Biochemist: A histidine at the end of a helix, with acidic residues close by, marks this site on an HPt domain-containing protein from Campylobacterota. The binder is a nanobody, and both chains are numbered sequentially, without an antibody scheme.

Target: MKKIIRETEAIAYEHLKAFGFPEEQITPLVDRAKKDLQANLTKLEILLHEDTISIDEINNVLHALKGLLFNLGNHALAEKLNEIRSHLESDVALKEISQILFDET

Starting nanobody: QVQLVESGGGLVQAGGSLRLSCTASGYTSSILRMAWYRQAPGKERELVAAILPGGSTKYADSVKGRFTISRDNTKNTVSLQMDSLKPEDTAVYYCNARILRGVGGEVINFWGQGTQVTVSS

Modelled complex:
């Protein structure tokens, strides 16, 4: 499981609990959000492995990831992704994204 | 501007193991994907395994569960652990590195000279 999914899961539980959500509502919301994060990360992996890199499609996936992370309370990572989106055409931005998002340690 | 040097090929009996290594030098800071390809006599070059800097991997179906790609970004080294080798794995194995050029998402590929792997029955 990717590190950002574990970290975001922990943040999301505390975030929703602090808002007063009952435990029985938190677990299914977090489980669905994890599936959405995983689906977007898989889409990004596919895009980064392709012979031709589509900056527009990568930006769209990062936008979706940013929104998910923000709504789950992981504001630090959401803002980090948004900063990287501002210079995606640089040759180091995609390397940085890959290092942050695909780390499983 | 990137030079790739492979090592670790050789002759091995079926069921045996080999570990291939490839070290990149030169302008390595912009390397995105590293990969291993192979080409058997009379066949087209095919992807064996690929790895992104954060550890995302992709494998050919024929090697899943038997081969493991890994990457050391500090040393700019990519490795391929090949276990449970079969005669059909016999090929020249090539190291590949991809660099993203900033205009329009263009990639540039660099290749090693290749290392022979021969699996005998």
């Amino acid at each position: 499981m990717k590190k950002i999914i574990r970290e975001t899961e922990a943040i999301a539980y505390e975030h929703l609990k602090a808002f007063g959500f009952p435990e029985e509502q938190i677990t299914p919301l977090v489980d669905r959000a994890k599936k959405d994060l995983q689906a977007n990360l898989t889409k990004l992996e596919i895009l980064l492995h392709e012979d031709t890199i589509s900056i527009d499609e990568i930006n769209n996936v990062l936008h979706a990831l940013k929104g998910l992370l923000f709504n789950l309370g992981n504001h630090a990572l959401a803002e980090k992704l948004n900063e990287i989106r501002s210079h995606l055409e640089s040759d180091v931005a995609l390397k940085e994204i890959s290092q942050i998002l695909f780390d499983e340690t | 501007q990137v030079q790739l040097v492979e090592s670790g090929g050789g002759l091995v009996q079926a069921g045996g193991s080999l570990r291939l290594s490839c070290t990149a030098s030169g302008y390595t800071s912009s390397i995105l994907r590293m990969a291993w390809y192979r080409q058997a006599p009379g066949k087209e070059r095919e992807l064996v395994a690929a790895i992104l800097p954060g550890g995302s991997t992709k494998y050919a179906d024929s090697v899943k569960g038997r081969f493991t790609i890994s990457r050391d970004n500090t040393k700019n080294t990519v490795s391929l652990q090949m276990d449970s080798l079969k005669p059909e794995d016999t090929a020249v194995y090539y190291c590949n590195a991809r660099i993203l050029r900033g205009v329009g998402g263009e990639v540039i590929n660099f290749w090693g000279q290749g290392t022979q792997v021969t699996v005998s029955s």

Structural biologist: Every structure and binding effect here is computed, not measured. Each candidate is compared with the parent, the best design so far.

Biochemist: In the binder's CDR2, S56 hydrogen-bonds to target E45 and H49 and rests against E45 and F102. Does S56->N help or hurt?

Structural biologist: It is predicted to hurt, and no reliable pose emerges. Asparagine is also polar, but probably too long to reproduce serine's hydrogen bonds.

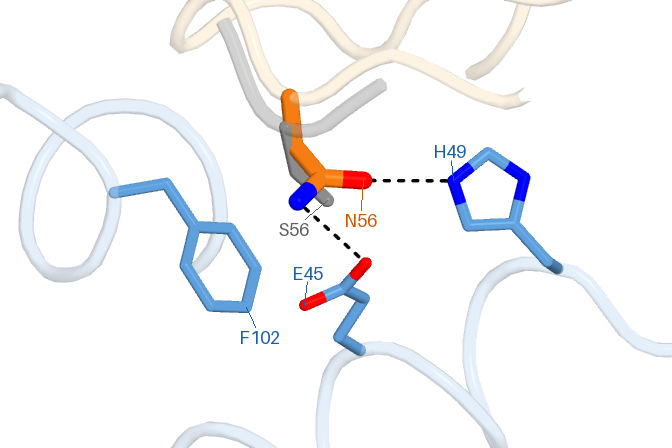
S56->N beside target E45, H49 and F102, with the old side chain gray, the new one orange and target residues blue. Each close-up shows one of several predicted models, with close polar atoms joined by dashes; the description keeps to bonds found in a majority of the models.

Biochemist: CDR3's R98 lies against target D51, forming a salt bridge, and hydrogen-bonds to the E50 backbone. How do you rate R98->I?

Structural biologist: Very harmful in the prediction, with no dependable placement. Isoleucine offers this acidic loop neither charge nor a side-chain donor, which likely explains it.

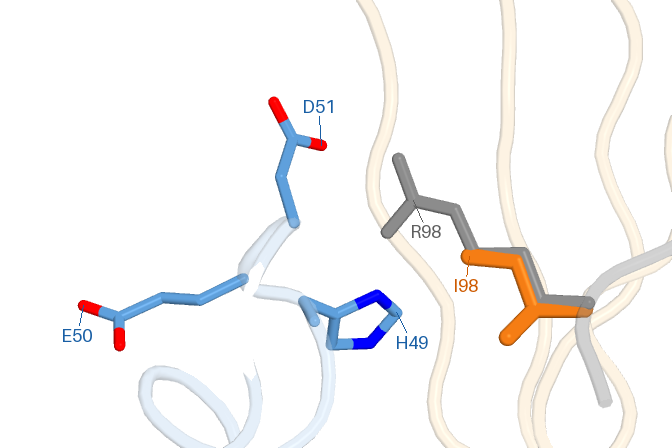
R98->I laid onto the parent's pose, near target H49, E50 and D51.

Biochemist: P53 in CDR2 sits against target K95, S98 and Q99. Does P53->G improve binding?

Structural biologist: No, predicted binding declines steeply and the pose becomes uncertain. Glycine presumably gives up both the ring's contact with the helix and its stiffening of CDR2.

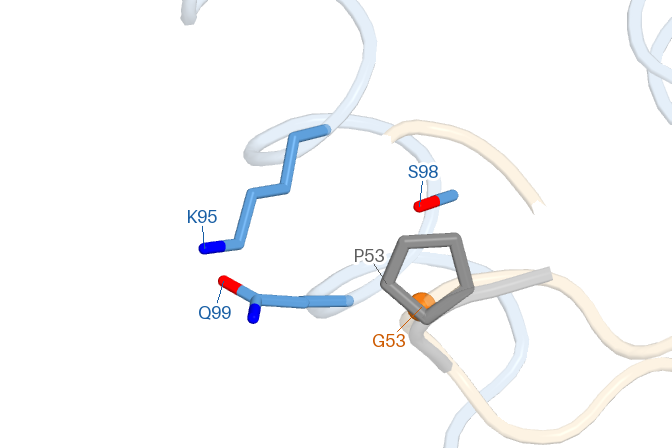
P53->G with target K95, S98 and Q99.

Biochemist: Next is Y27->A/R33->S/L52->V/V107->I. In CDR1, Y27 grazes target D91 and R33 hydrogen-bonds to the H49 backbone. CDR2's L52 contacts target L48, H49 and F102, while CDR3's V107 brushes D51 and I53. Is binding impaired?

Structural biologist: Yes, severely, and the model cannot place it confidently. Shortening binder R33 and L52 could remove useful contacts, but no mutation can be singled out.

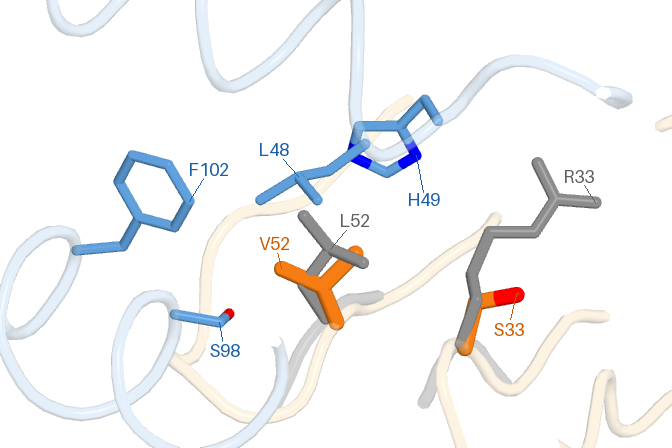
L52->V and R33->S laid onto the parent's pose, with target L48, H49, S98 and F102.

Biochemist: The backbone of CDR2's G54 hydrogen-bonds to target S98. What is your estimate for G54->R?

Structural biologist: It likely impairs binding greatly, and no convincing pose appears. With the backbone so near the helix, there may be no room for arginine.

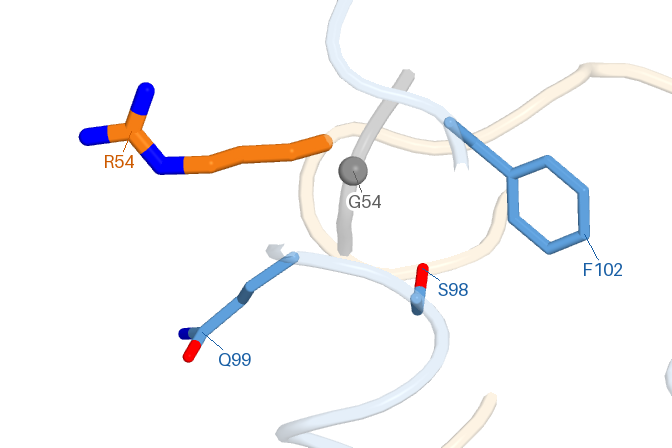
G54->R near target S98, Q99 and F102.

Biochemist: Back to binder R98, which holds target D51 and the E50 backbone. Does R98->F make a better or worse binder?

Structural biologist: A much worse one, computationally, without a settled pose. Aromatic and aliphatic replacements both fall short, suggesting that this spot needs arginine's polar head.

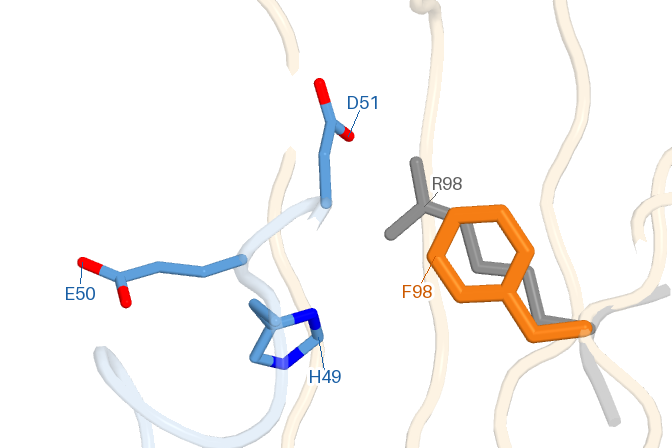
R98->F laid onto the parent's pose, beside target H49, E50 and D51.

Biochemist: Consider S30->E/P53->N/G54->N/R98->F. CDR1's S30 touches target D91, P53 and G54 meet the helix around target S98, and R98 pairs with target D51. Help or hurt?

Structural biologist: It is predicted to hurt badly, leaving no trustworthy pose. R98->F is damaging alone, so this says little about the others, though glutamate could be repelled by target D91.

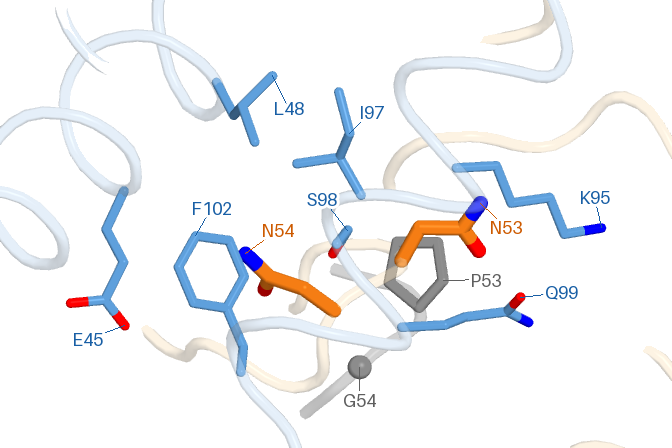
G54->N and P53->N laid onto the parent's pose, with target E45, L48, K95, I97, S98, Q99 and F102.

Biochemist: Now S29->N/L32->F/K58->R/R101->T. In CDR1, the S29 backbone hydrogen-bonds to target K95, and L32 contacts target L94. CDR2's K58 leans on target H49, and CDR3's R101 has no lasting contact. Your rating?

Structural biologist: Helpful, by prediction, so this becomes the parent. Binder F32 reaches target L48, I53, L94 and K95. N29 and R58 keep their predecessors' contacts, and T101 makes no steady one. Elsewhere, the binder's P53 backbone gains a hydrogen bond to target S98, and L100 gains contact with target D91. Binder S30 loses D91, L52 loses F102, and R33 loses its bond to H49. A larger ring filling a hydrophobic patch is a plausible cause, but no candidate isolates it.

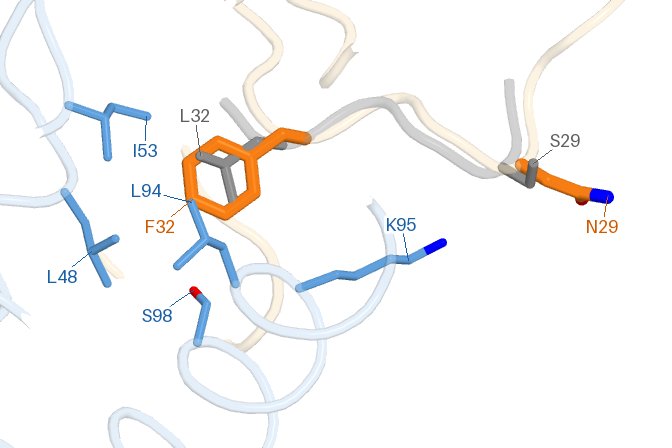
L32->F and S29->N with target L48, I53, L94, K95 and S98.

Biochemist: CDR3's E106 has no steady contact with the target. Does E106->V improve on the parent?

Structural biologist: Yes, predicted binding improves, and V106 is carried forward. Valine makes no steady contact either, so contacts don't explain it. Removing negative charge near an acidic site might contribute.

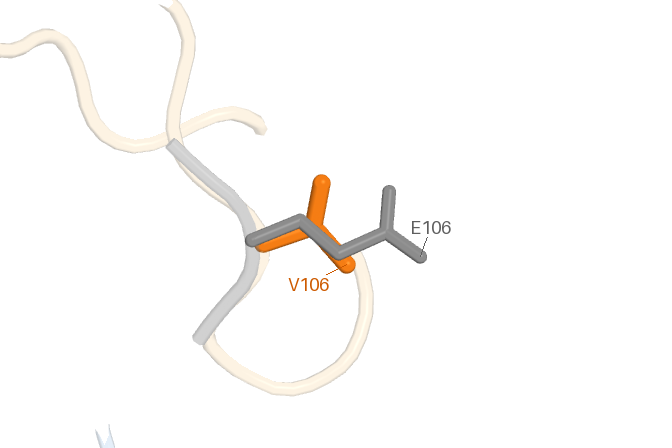
E106->V, with no target residue close enough to draw.

Biochemist: Take T28->V/R58->D/T101->S/V107->P. Binder R58 rests on target H49, while T28, T101 and V107 only skim target K95, D91 and I53, respectively. Does this impair binding?

Structural biologist: Yes, heavily in the prediction, with no reliable pose. Aspartate brings negative charge toward an acidic surface, and proline might distort CDR3, but their effects cannot be separated from the rest.

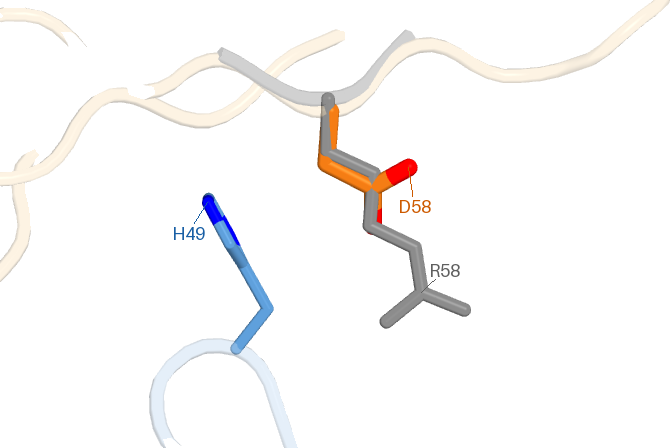
R58->D beside target H49.

Biochemist: CDR3's G102 lightly brushes target E89, S90 and D91. What do you expect from G102->K?

Structural biologist: It likely improves binding, and it joins the parent. Binder K102 settles against target D91. Positive charge probably suits this acidic loop, although no salt bridge is modelled.

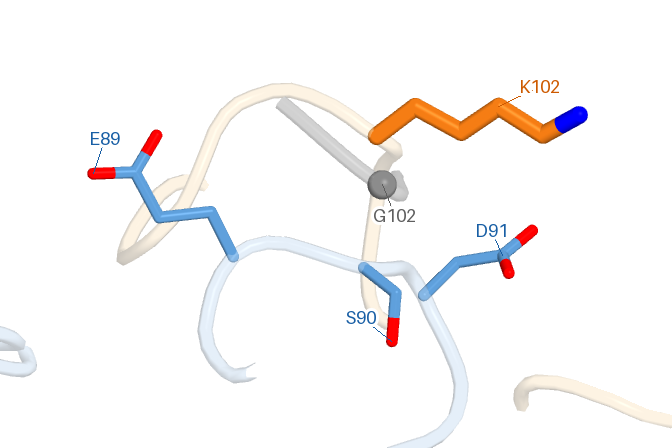
G102->K with target E89, S90 and D91.

Biochemist: In this parent, binder G54 just grazes target S98, Q99, F102 and D103. Better or worse with G54->W?

Structural biologist: Far worse, as modelled, and the placement is uncertain. Tryptophan fares as arginine does despite different chemistry, which suggests tight space or a backbone shape that needs glycine.

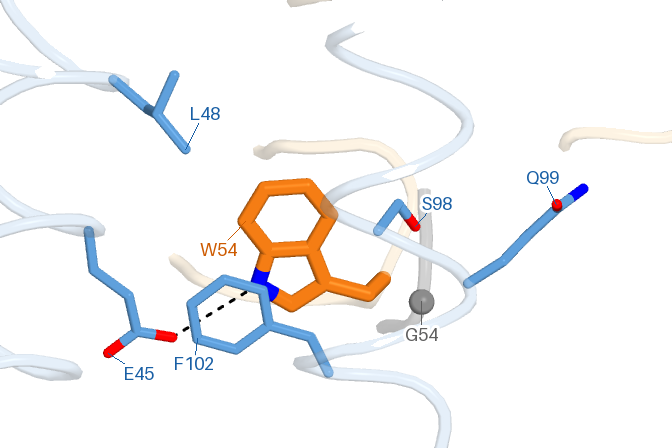
G54->W near target E45, L48, S98, Q99 and F102.

Biochemist: Binder R58 lies against target H49. Does R58->L help or hurt?

Structural biologist: It hurts greatly in the prediction, and no credible pose remains. Lysine and arginine both make that contact, so length, positive charge or both probably matter.

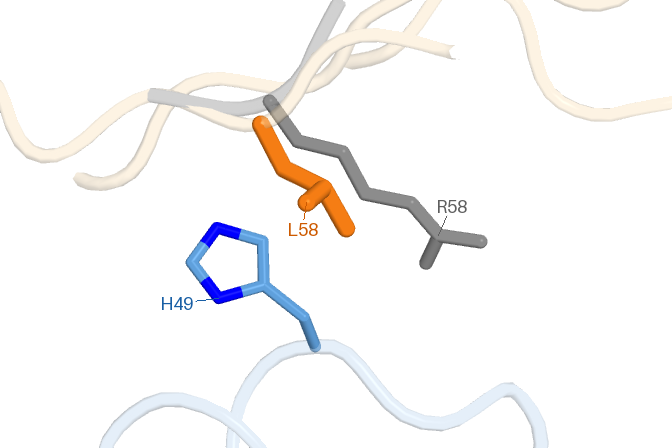
R58->L beside target H49.

Biochemist: CDR3's V103 has only a glancing contact with target E89. How does V103->S rate?

Structural biologist: Harmful, by prediction. Serine still skims E89, but binder P53 loses its contact with target K95, and binder K102 loses target D91. Valine may help hold the loop in position.

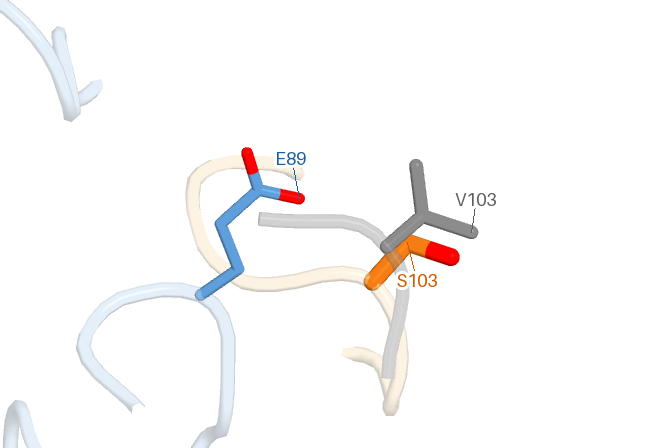
V103->S near target E89.

Biochemist: I99 in CDR3 makes no persistent target contact. Does I99->V improve binding?

Structural biologist: No, predicted binding is on a par, and the parent keeps I99. Valine also stays clear of the target, so losing one methyl group seems to matter little.

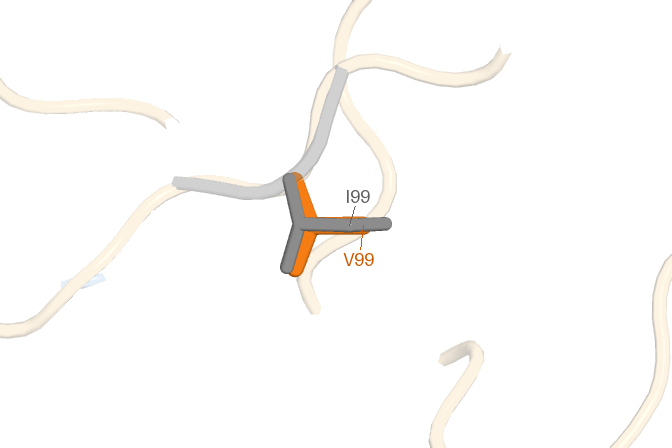
I99->V, with no target residue close enough to draw.

Biochemist: CDR1's I31 is only fleetingly in touch with target K95. Does I31->T impair binding?

Structural biologist: Yes, predicted binding drops sharply, with no dependable pose. So faint a contact doesn't explain that. Isoleucine may instead support CDR1's shape beside binder F32.

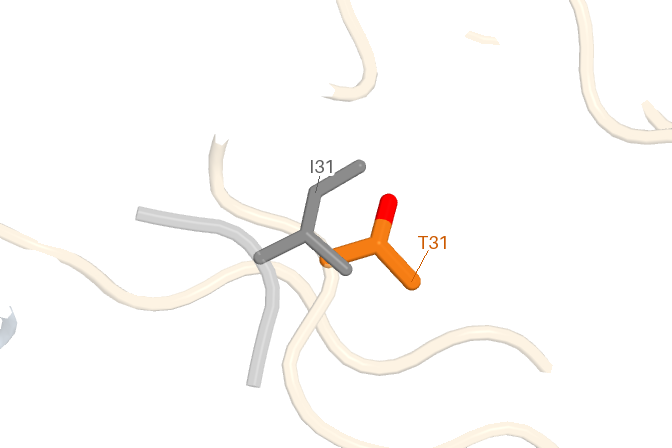
I31->T, with no target residue close enough to draw.

Biochemist: Which design comes out best?

Structural biologist: The one carrying S29->N/L32->F/K58->R/R101->T/G102->K/E106->V. It is predicted to bind far better than the start, though its modelled interface is only moderately confident.

Final nanobody: QVQLVESGGGLVQAGGSLRLSCTASGYTNSIFRMAWYRQAPGKERELVAAILPGGSTRYADSVKGRFTISRDNTKNTVSLQMDSLKPEDTAVYYCNARILTKVGGVVINFWGQGTQVTVSS

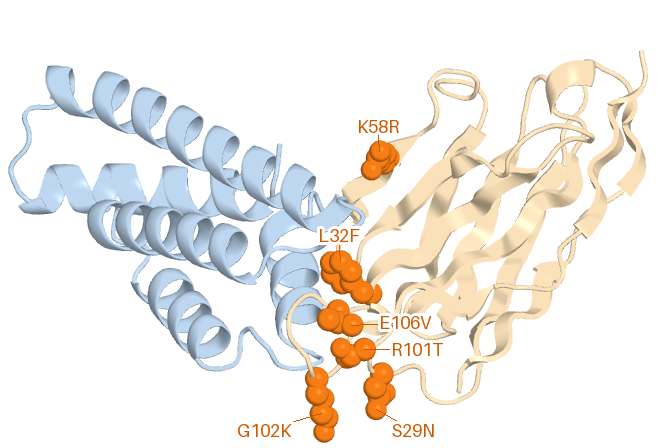
The final complex, with the target pale blue, the binder pale orange and side chains that differ from the start as orange spheres.

Biochemist: What does this target want from a binder?

Structural biologist: The predictions favor positive side chains around its acidic surface: binder R98 at target E50 and D51, K102 at target D91, and a long basic residue at binder position 58 against target H49.

They favor hydrophobic cover for target L48, I53 and L94, supplied by binder F32, L52 and L100, though these are not tested singly. CDR2 does best with P53 against the target helix, glycine at 54, and the small S56 hydrogen-bonding to target E45 and H49. In CDR1, the N29 backbone bonds to target K95, and S30 to target D91.

They disfavor bulk at binder position 54, hydrophobic replacements at 58 or 98, glycine at 53 and asparagine at 56. Binder I31 and V103 also appear better left hydrophobic, even though they hardly meet the target.